The target is a MaoC-like domain-containing protein from Labrys.

Target sequence: MSAVMPPLVIGPIGPATVEAFARASGDTNPLHVSAAIARTIGLQAAPVHGMLLVAYLHEAVRRFLPEATVAGLSTRFMAPVPVGASVEISGRTVKRHEDGGPAVLRLFVKTGNGVLACMAEATLSRAMEDGS

Starting minibinder sequence: DIEEAFVETLDDSPGMLLGIFLIQMAMNLFLLNYAIRQLRKAKGDRKLRRKIRKVIRLILRAMRDNVRFYKRQKRRARRRNQ

Structure prediction before any mutation:
């Protein structure tokens, strides 16, 4: 099993996607949907919700390791991802279980200019018997 | 589908519930820092400071809503495990 997660490009993350996520998550803070409100605090565009980025991170892990269960996910936000941008999600295994299966992934979310927007660590449950 | 992805994130693991809450709080704290920096830069501009304070209130309300959501989901998880 490769230690390196192939990059996954997601987006552009458009206003309709962000509005749908706001409804689904219950996070209706207009900062995420209004560029004018975002500019009030020095952002050039509305920032994508952190949990929407986490949803994409979770999806990327599931594609890379479909047999694994994500037991936990921690994140550090370093720059906003503007509504309308695409992101590239990449990562690598940084710790393994006794059986050699991935235990911790370090993950990165970058915008199209290579700006690191988010770092994350995914903790993975040990695979069940027979390696399945 | 973003709605299904979010629900799946909540249901995959009990540990994900706490992780989700901490992630939501981290994003709101990140945004609050942006707003506080703008408030400092706007000393002497009463109209702009008033607008920034409104945005700060929106962020603080989002943080409160994060806590309420987490408490509700934690109660639901407890009932499913009984």
């Amino acid at each position: 099993m490769s230690a390196v997660m192939p990059p996954l490009v997601i987006g552009p993350i458009g206003p309709a996607t962000v509005e749908a996520f706001a409804r689904a998550s219950g996070d209706t803070n207009p900062l995420h949907v209004s560029a004018a409100i975002a500019r009030t605090i020095g952002l050039q565009a509305a920032p994508v919700h952190g949990m929407l980025l986490v949803a994409y991170l979770h999806e990327a892990v599931r594609r890379f390791l479909p047999e694994a269960t994500v037991a936990g996910l921690s994140t550090r936000f370093m720059a906003p991802v503007p509504v309308g941008a695409s992101v590239e999600i990449s990562g690598r295994t940084v710790k393994r279980h006794e059986d050699g299966g991935p235990a911790v992934l370090r993950l990165f979310v970058k915008t199209g200019n290579g700006v690191l927007a988010c770092m994350a660590e995914a903790t993975l449950s040990r695979a069940m018997e027979d390696g399945s | 589908d973003i709605e299904e992805a979010f629900v799946e994130t909540l249901d995959d693991s009990p540990g994900m519930l706490l992780g989700i809450f901490l992630i939501q709080m981290a994003m709101n704290l990140f945004l609050l820092n942006y707003a506080i920096r703008q408030l400092r830069k706007a000393k002497g501009d009463r109209k702009l400071r008033r607008k920034i304070r409104k945005v700060i209130r929106l962020i603080l309300r989002a943080m409160r809503d994060n806590v309420r959501f987490y408490k509700r989901q934690k109660r639901r998880a407890r009932r499913r495990n009984q």

All structures and binding outcomes here are computational estimates, and none has been measured.

The first variant, F30->Y/Q38->K in binder helix 2, ranks worse than the starting design. Binder F30 lies against target F77, M78, A79 and P80, whereas tyrosine keeps only P80; its hydroxyl may be unwelcome on this nonpolar patch. Binder K38 retains the glutamine's contact with target I41 but loses G42, so either mutation could be responsible. The starting design remains the parent sequence, the best so far, on which each new variant is built.

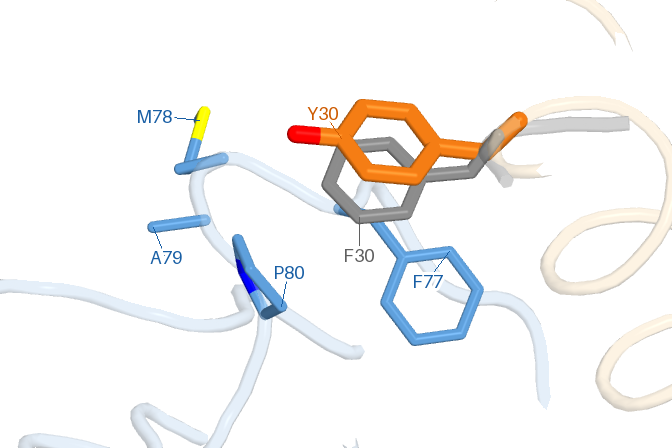
F30->Y beside target F77, M78, A79 and P80, with the old side chain in gray, the new one in orange and target residues in blue. Here and below, any dashes link polar atoms that lie close in one sampled model; the text goes by what most predictions agree on, which may be fewer bonds.

E8->R/G19->Q/L58->Y, in helices 1, 2 and 3 respectively, is predicted to strengthen binding. Neither binder E8 nor G19 has a steady partner. The new arginine forms a salt bridge with target E59, although it sits near the like charge of target R62. The glutamine reaches target L73 and S74 and hydrogen bonds to the T75 backbone, while the tyrosine keeps leucine's contact with target P30. The credit cannot be divided, and all three mutations are carried forward.

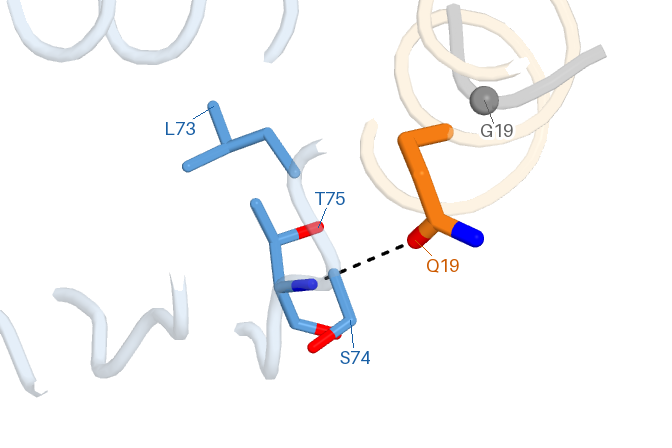
G19->Q with target L73, S74 and T75.

E3->A/D12->S, in helix 1, brings a predicted gain. Binder D12 contacts target H58 and pairs with R62; serine instead hydrogen bonds to the target V70 backbone. Binder E3 rests on target A20, while alanine only grazes A24. The salt bridge is apparently dispensable here, and both mutations join the parent sequence.

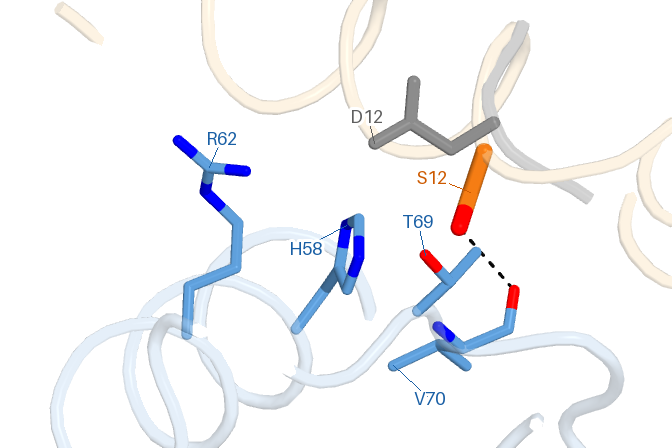
D12->S with target H58, R62, T69 and V70.

L31->V/V55->W, in helices 2 and 3, ranks far worse. Binder L31 spans target L31 and P47, and the shorter valine no longer reaches P47. Tryptophan meets the same target residues as binder V55, namely I37, T40 and I41, so its bulk brings no new partner. Contacts with target V70, L73 and P80 are lost elsewhere, suggesting that the binder sits differently.

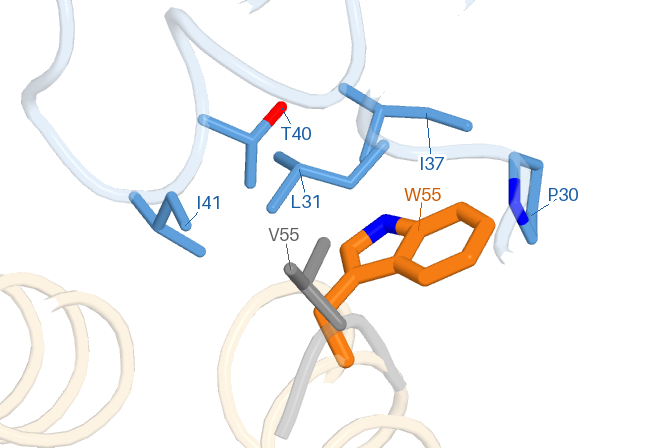
V55->W among target P30, L31, I37, T40 and I41.

The helix 3 mutation N66->R is predicted to be advantageous. Asparagine scarcely reaches target D27, but arginine lies along it and hydrogen bonds to the backbone of target S25 and G26. A long side chain tipped with hydrogen bond donors probably suits the carbonyls where this target helix ends. R66 is kept in the parent sequence.

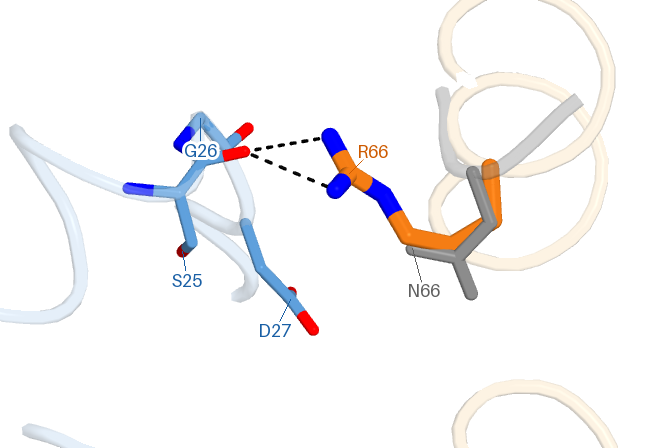
N66->R with target S25, G26 and D27.

With I2->P/L31->I/K51->I, one mutation in each helix, the predicted loss is large. Binder I2 nestles among target T17, A20, F21, L52 and Y56, of which the compact proline retains only T17 and F21. Isoleucine at binder position 31 loses target P47, as valine does. Binder I51 meets target T40 more fully than lysine does, but any benefit is outweighed.

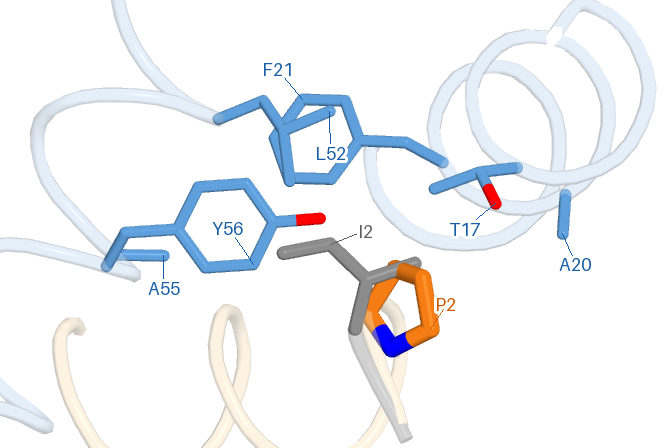
I2->P with target T17, A20, F21, L52, A55 and Y56.

L31->R/Y34->F, in helix 2, is predicted to weaken binding greatly. Arginine still touches target L31 and trades P47 for hydrogen bonds to target H32 and the V48 backbone. The ring at binder position 34 moves from target L43 and P80 to I41. The new hydrogen bonds may not repay the cost of putting a charge in a leucine's place, though the displaced ring could matter as much.

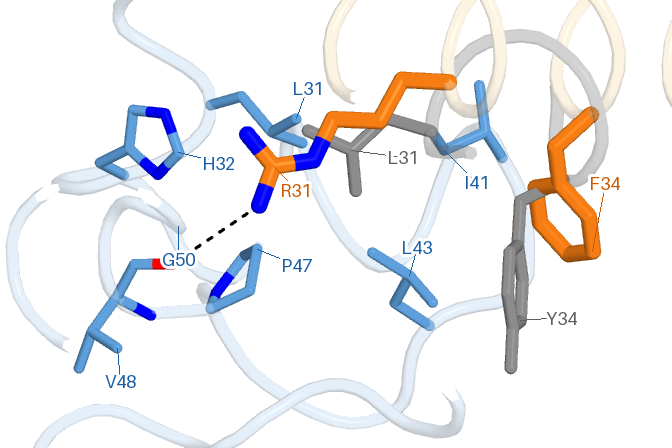
L31->R/Y34->F with target L31, H32, I41, L43, P47 and V48.

A35->L, alone in helix 2, is predicted to be severely damaging. Both side chains contact target I41, but with leucine present, binder Q38 loses target I41 and G42. The likely lesson is that a small residue lets this helix approach closely, while a larger one props it away.

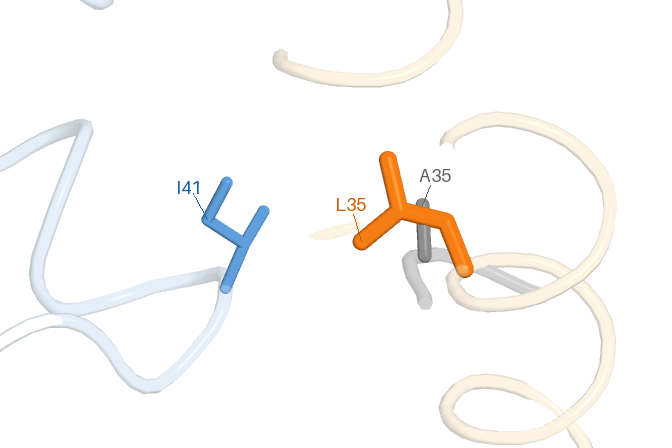
A35->L beside target I41, with the old binder laid onto the new pose.

I23->T/Y58->E/F69->Y, spanning helices 2 and 3, ranks far worse than the parent sequence. Binder I23 contacts target M51, V54, L73, T75 and F77; threonine hydrogen bonds to T75 but loses L73. Glutamate at binder position 58 gives up target P30 and I37 and only brushes N29, and binder Y69 loses phenylalanine's faint touch on target S25. Each mutation adds polarity, so lost nonpolar packing is a plausible shared cause.

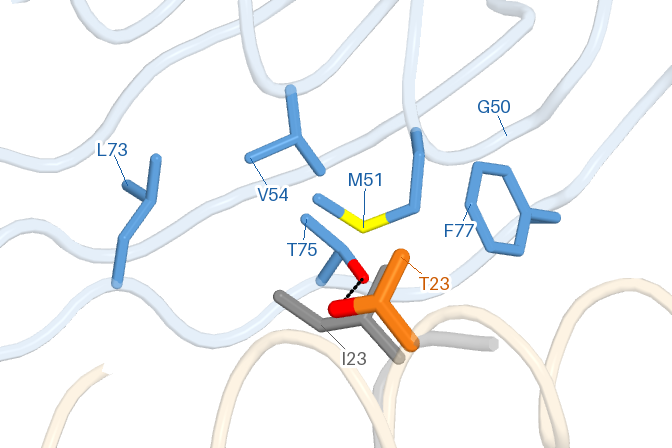
I23->T with target G50, M51, V54, L73, T75 and F77.

R8->M in helix 1 gives a predicted loss. The salt bridge to target E59 disappears, and methionine merely skims target H58. Binder I2 also loses target T17 and A20, and binder A5 loses target E59. In this parent sequence, the arginine may help to seat helix 1.

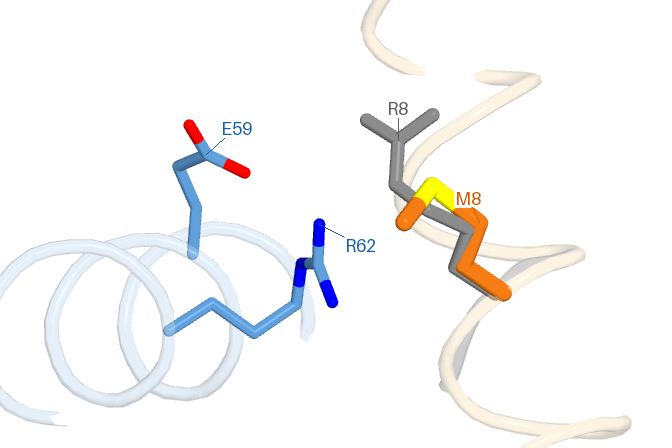
R8->M with target E59 and R62.

T9->Q/I23->F/I59->Q alters all three helices and ranks worse. Binder T9 hydrogen bonds to target H58, whereas Q9 finds no steady partner. Binder F23 gains target G50, R76 and C118 at the expense of M51 and L73, and binder Q59 keeps target L31 while adding a hydrogen bond to N29. Meanwhile binder I2 leaves target T17, A20 and F21, so a shift of helix 1 may outweigh the new contacts.

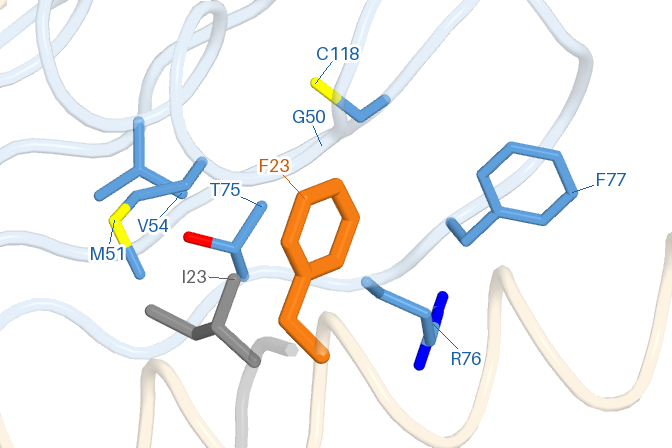
I23->F with target G50, M51, V54, T75, R76, F77 and C118.

T9->L/A62->S, in helices 1 and 3, is predicted to be tolerated, ranking about level with the parent sequence. Leucine gives up threonine's hydrogen bond to target H58 but lies against both H58 and V54. Serine replaces alanine's contact with target N29 by a hydrogen bond to D27. These exchanges may each be neutral or may cancel, and the variant is not adopted.

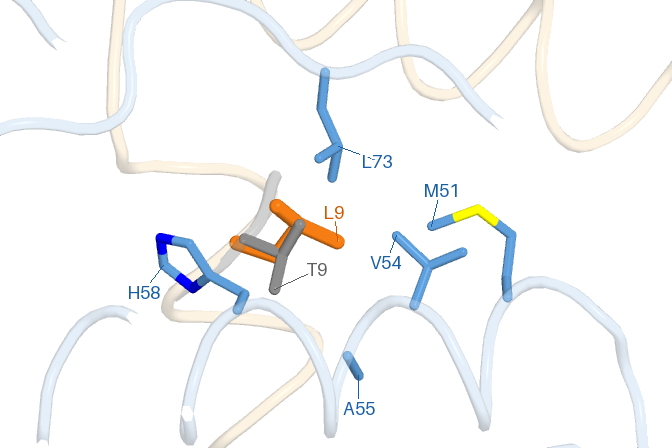
T9->L with target M51, V54, A55, H58 and L73.

For I59->T/A62->L in helix 3, a large loss is predicted. Threonine swaps isoleucine's nonpolar contact with target L31 for a hydrogen bond to N29. Leucine meets target N29 just as alanine does, but needs more room. Distant helix 1 also loses contacts with target A20, Y56 and E59, which suggests that the disturbance spreads across the interface.

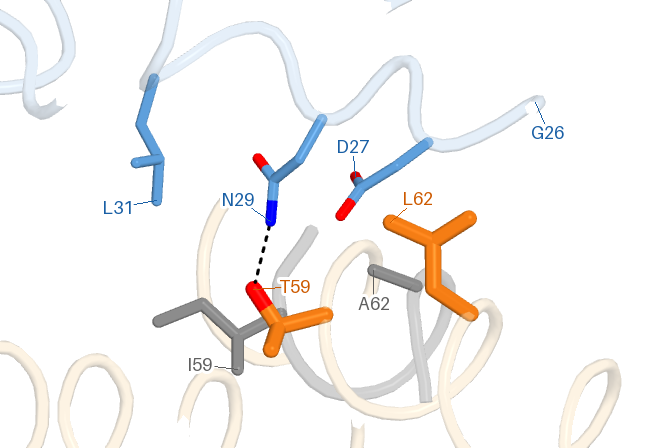
I59->T/A62->L with target G26, D27, N29 and L31.

R8->E/R66->Q, in helices 1 and 3, is predicted to be highly damaging. Glutamate cannot form the salt bridge to target E59 and has no steady contact. Glutamine hydrogen bonds to target D27 but loses the backbone bonds to S25 and G26. That fits the earlier predicted gain from binder R66, though this pair does not isolate its share.

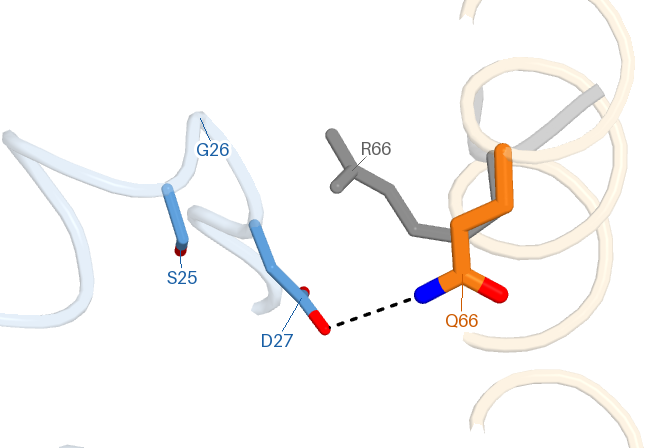
R66->Q with target S25, G26 and D27.

F6->V in helix 1 is predicted to weaken binding. The phenylalanine ring covers target F21, A24, S25 and M51, while valine touches only target A55. The salt bridge from binder R8 to target E59 also disappears. Valine is probably too small to fill this site and hold the helix in position.

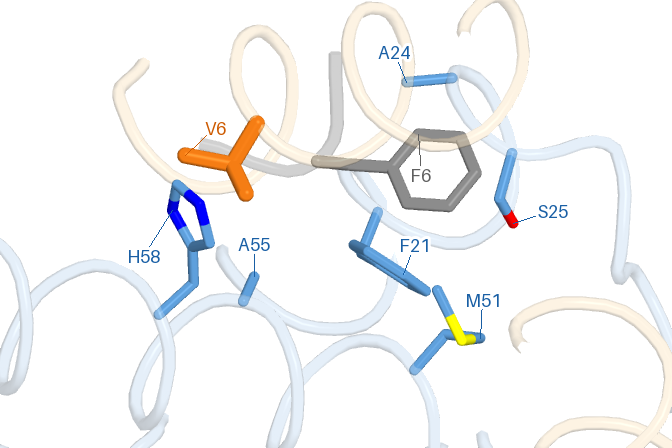
F6->V with target F21, A24, S25, M51, A55 and H58.

I2->Y/T9->L/Q24->V, in helices 1 and 2, ranks worse. Tyrosine reaches target I10 and keeps Y56, but leaves isoleucine's other partners, T17, A20, F21 and L52. Binder L9 again meets target V54 and H58, and binder V24 retains glutamine's contact with target M51. A poor fit of the tyrosine is a reasonable suspect, but it is not tested alone.

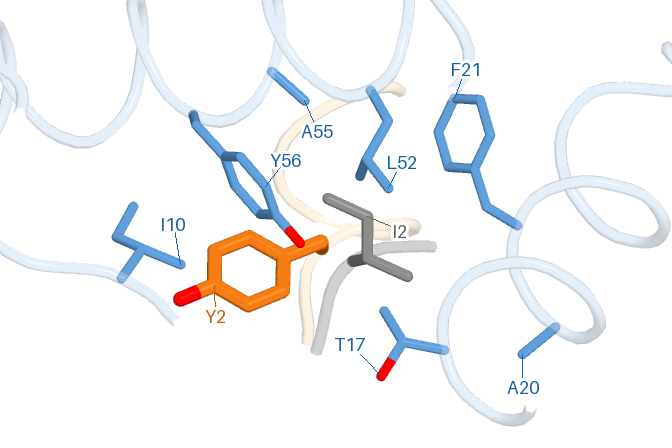
I2->Y with target I10, T17, A20, F21, L52 and Y56.

T9->L/M27->W, in helices 1 and 2, ranks better. Binder M27 contacts target G50 and F77. Tryptophan keeps both, extends to target H32, P47 and H49, and hydrogen bonds to H32, using an indole ring that offers both a broad face and an NH donor. Leucine once more trades the hydrogen bond to target H58 for contact with V54. Since earlier variants containing T9->L bring no predicted gain, tryptophan is the likelier contributor, although it is not isolated. Both mutations enter the parent sequence.

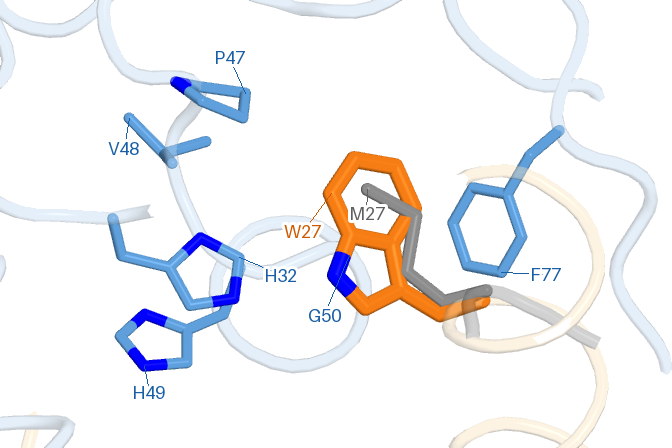
M27->W with target H32, P47, V48, H49, G50 and F77.

R8->D in helix 1 leaves the ranking essentially unchanged. Aspartate loses the salt bridge to target E59 and only grazes H58. The contacts do not explain why this is tolerated when R8->M is not. The parent sequence now differs, and removing a positive charge near target R62 may compensate, but the salt bridge cannot be called essential. The binder keeps R8.

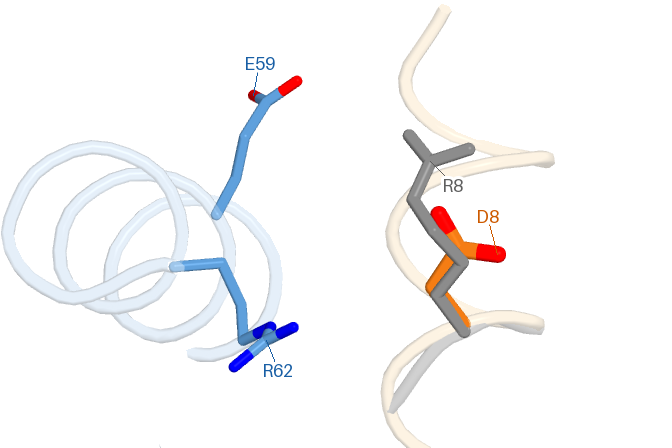
R8->D with target E59 and R62.

M16->F/Q24->Y/K51->S, in helices 2 and 3, is predicted to be damaging. Phenylalanine adds target A71 to methionine's partners V70, G72 and L73. Tyrosine keeps target M51 and adds a hydrogen bond to D27, while serine, like lysine, hardly reaches target T40. However, binder I23 loses target V54, binder A26 loses target F77, and binder W27 loses its hydrogen bond to target H32. The added rings may unsettle the middle of helix 2.

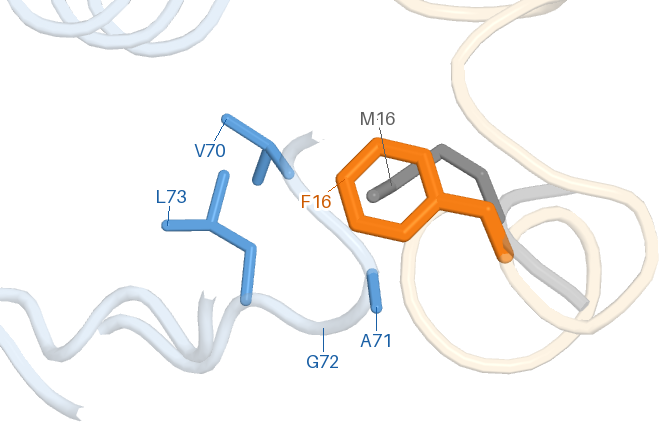
M16->F with target V70, A71, G72 and L73.

The best design overall carries E3->A/E8->R/T9->L/D12->S/G19->Q/M27->W/L58->Y/N66->R. It ranks far better than the starting design, and its interface is predicted with confidence.

Final sequence: DIAEAFVRLLDSSPGMLLQIFLIQMAWNLFLLNYAIRQLRKAKGDRKLRRKIRKVIRYILRAMRDRVRFYKRQKRRARRRNQ

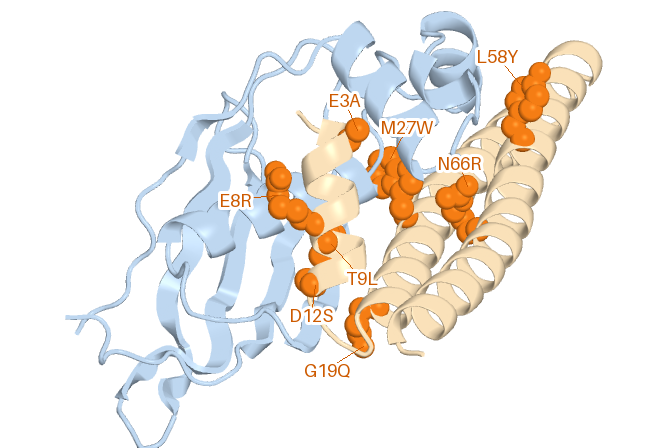
The whole final complex, with the target in pale blue, the binder in pale orange and side chains that differ from the start as orange spheres.

Against this target, the predictions favor a largely nonpolar binder face with closely matched side chain sizes. In helix 1, they favor an aliphatic I2 near target F21, L52 and Y56, and an aromatic F6 across target F21 and M51. In helix 2, they favor binder I23, W27 and F30 around target F77, with the tryptophan also bonding to target H32, and a small A35 against target I41. Binder L31, Y34, V55 and I59 also look worth keeping, although, as at most positions, the evidence comes from combined mutations.

The best supported polar feature is binder R66, a long donor that reaches the backbone of target S25 and G26. Binder position 8 is less settled, since aspartate ranks about level with arginine in the final background, and position 9 appears to accept threonine or leucine.

The predictions discourage shrinking binder F6 or enlarging A35. Less certainly, they discourage extra bulk at binder positions 2, 55 and 62, and polar replacements at 23, 31 and 59. A new hydrogen bond or a wider contact is no assurance of a predicted gain when it costs packing elsewhere.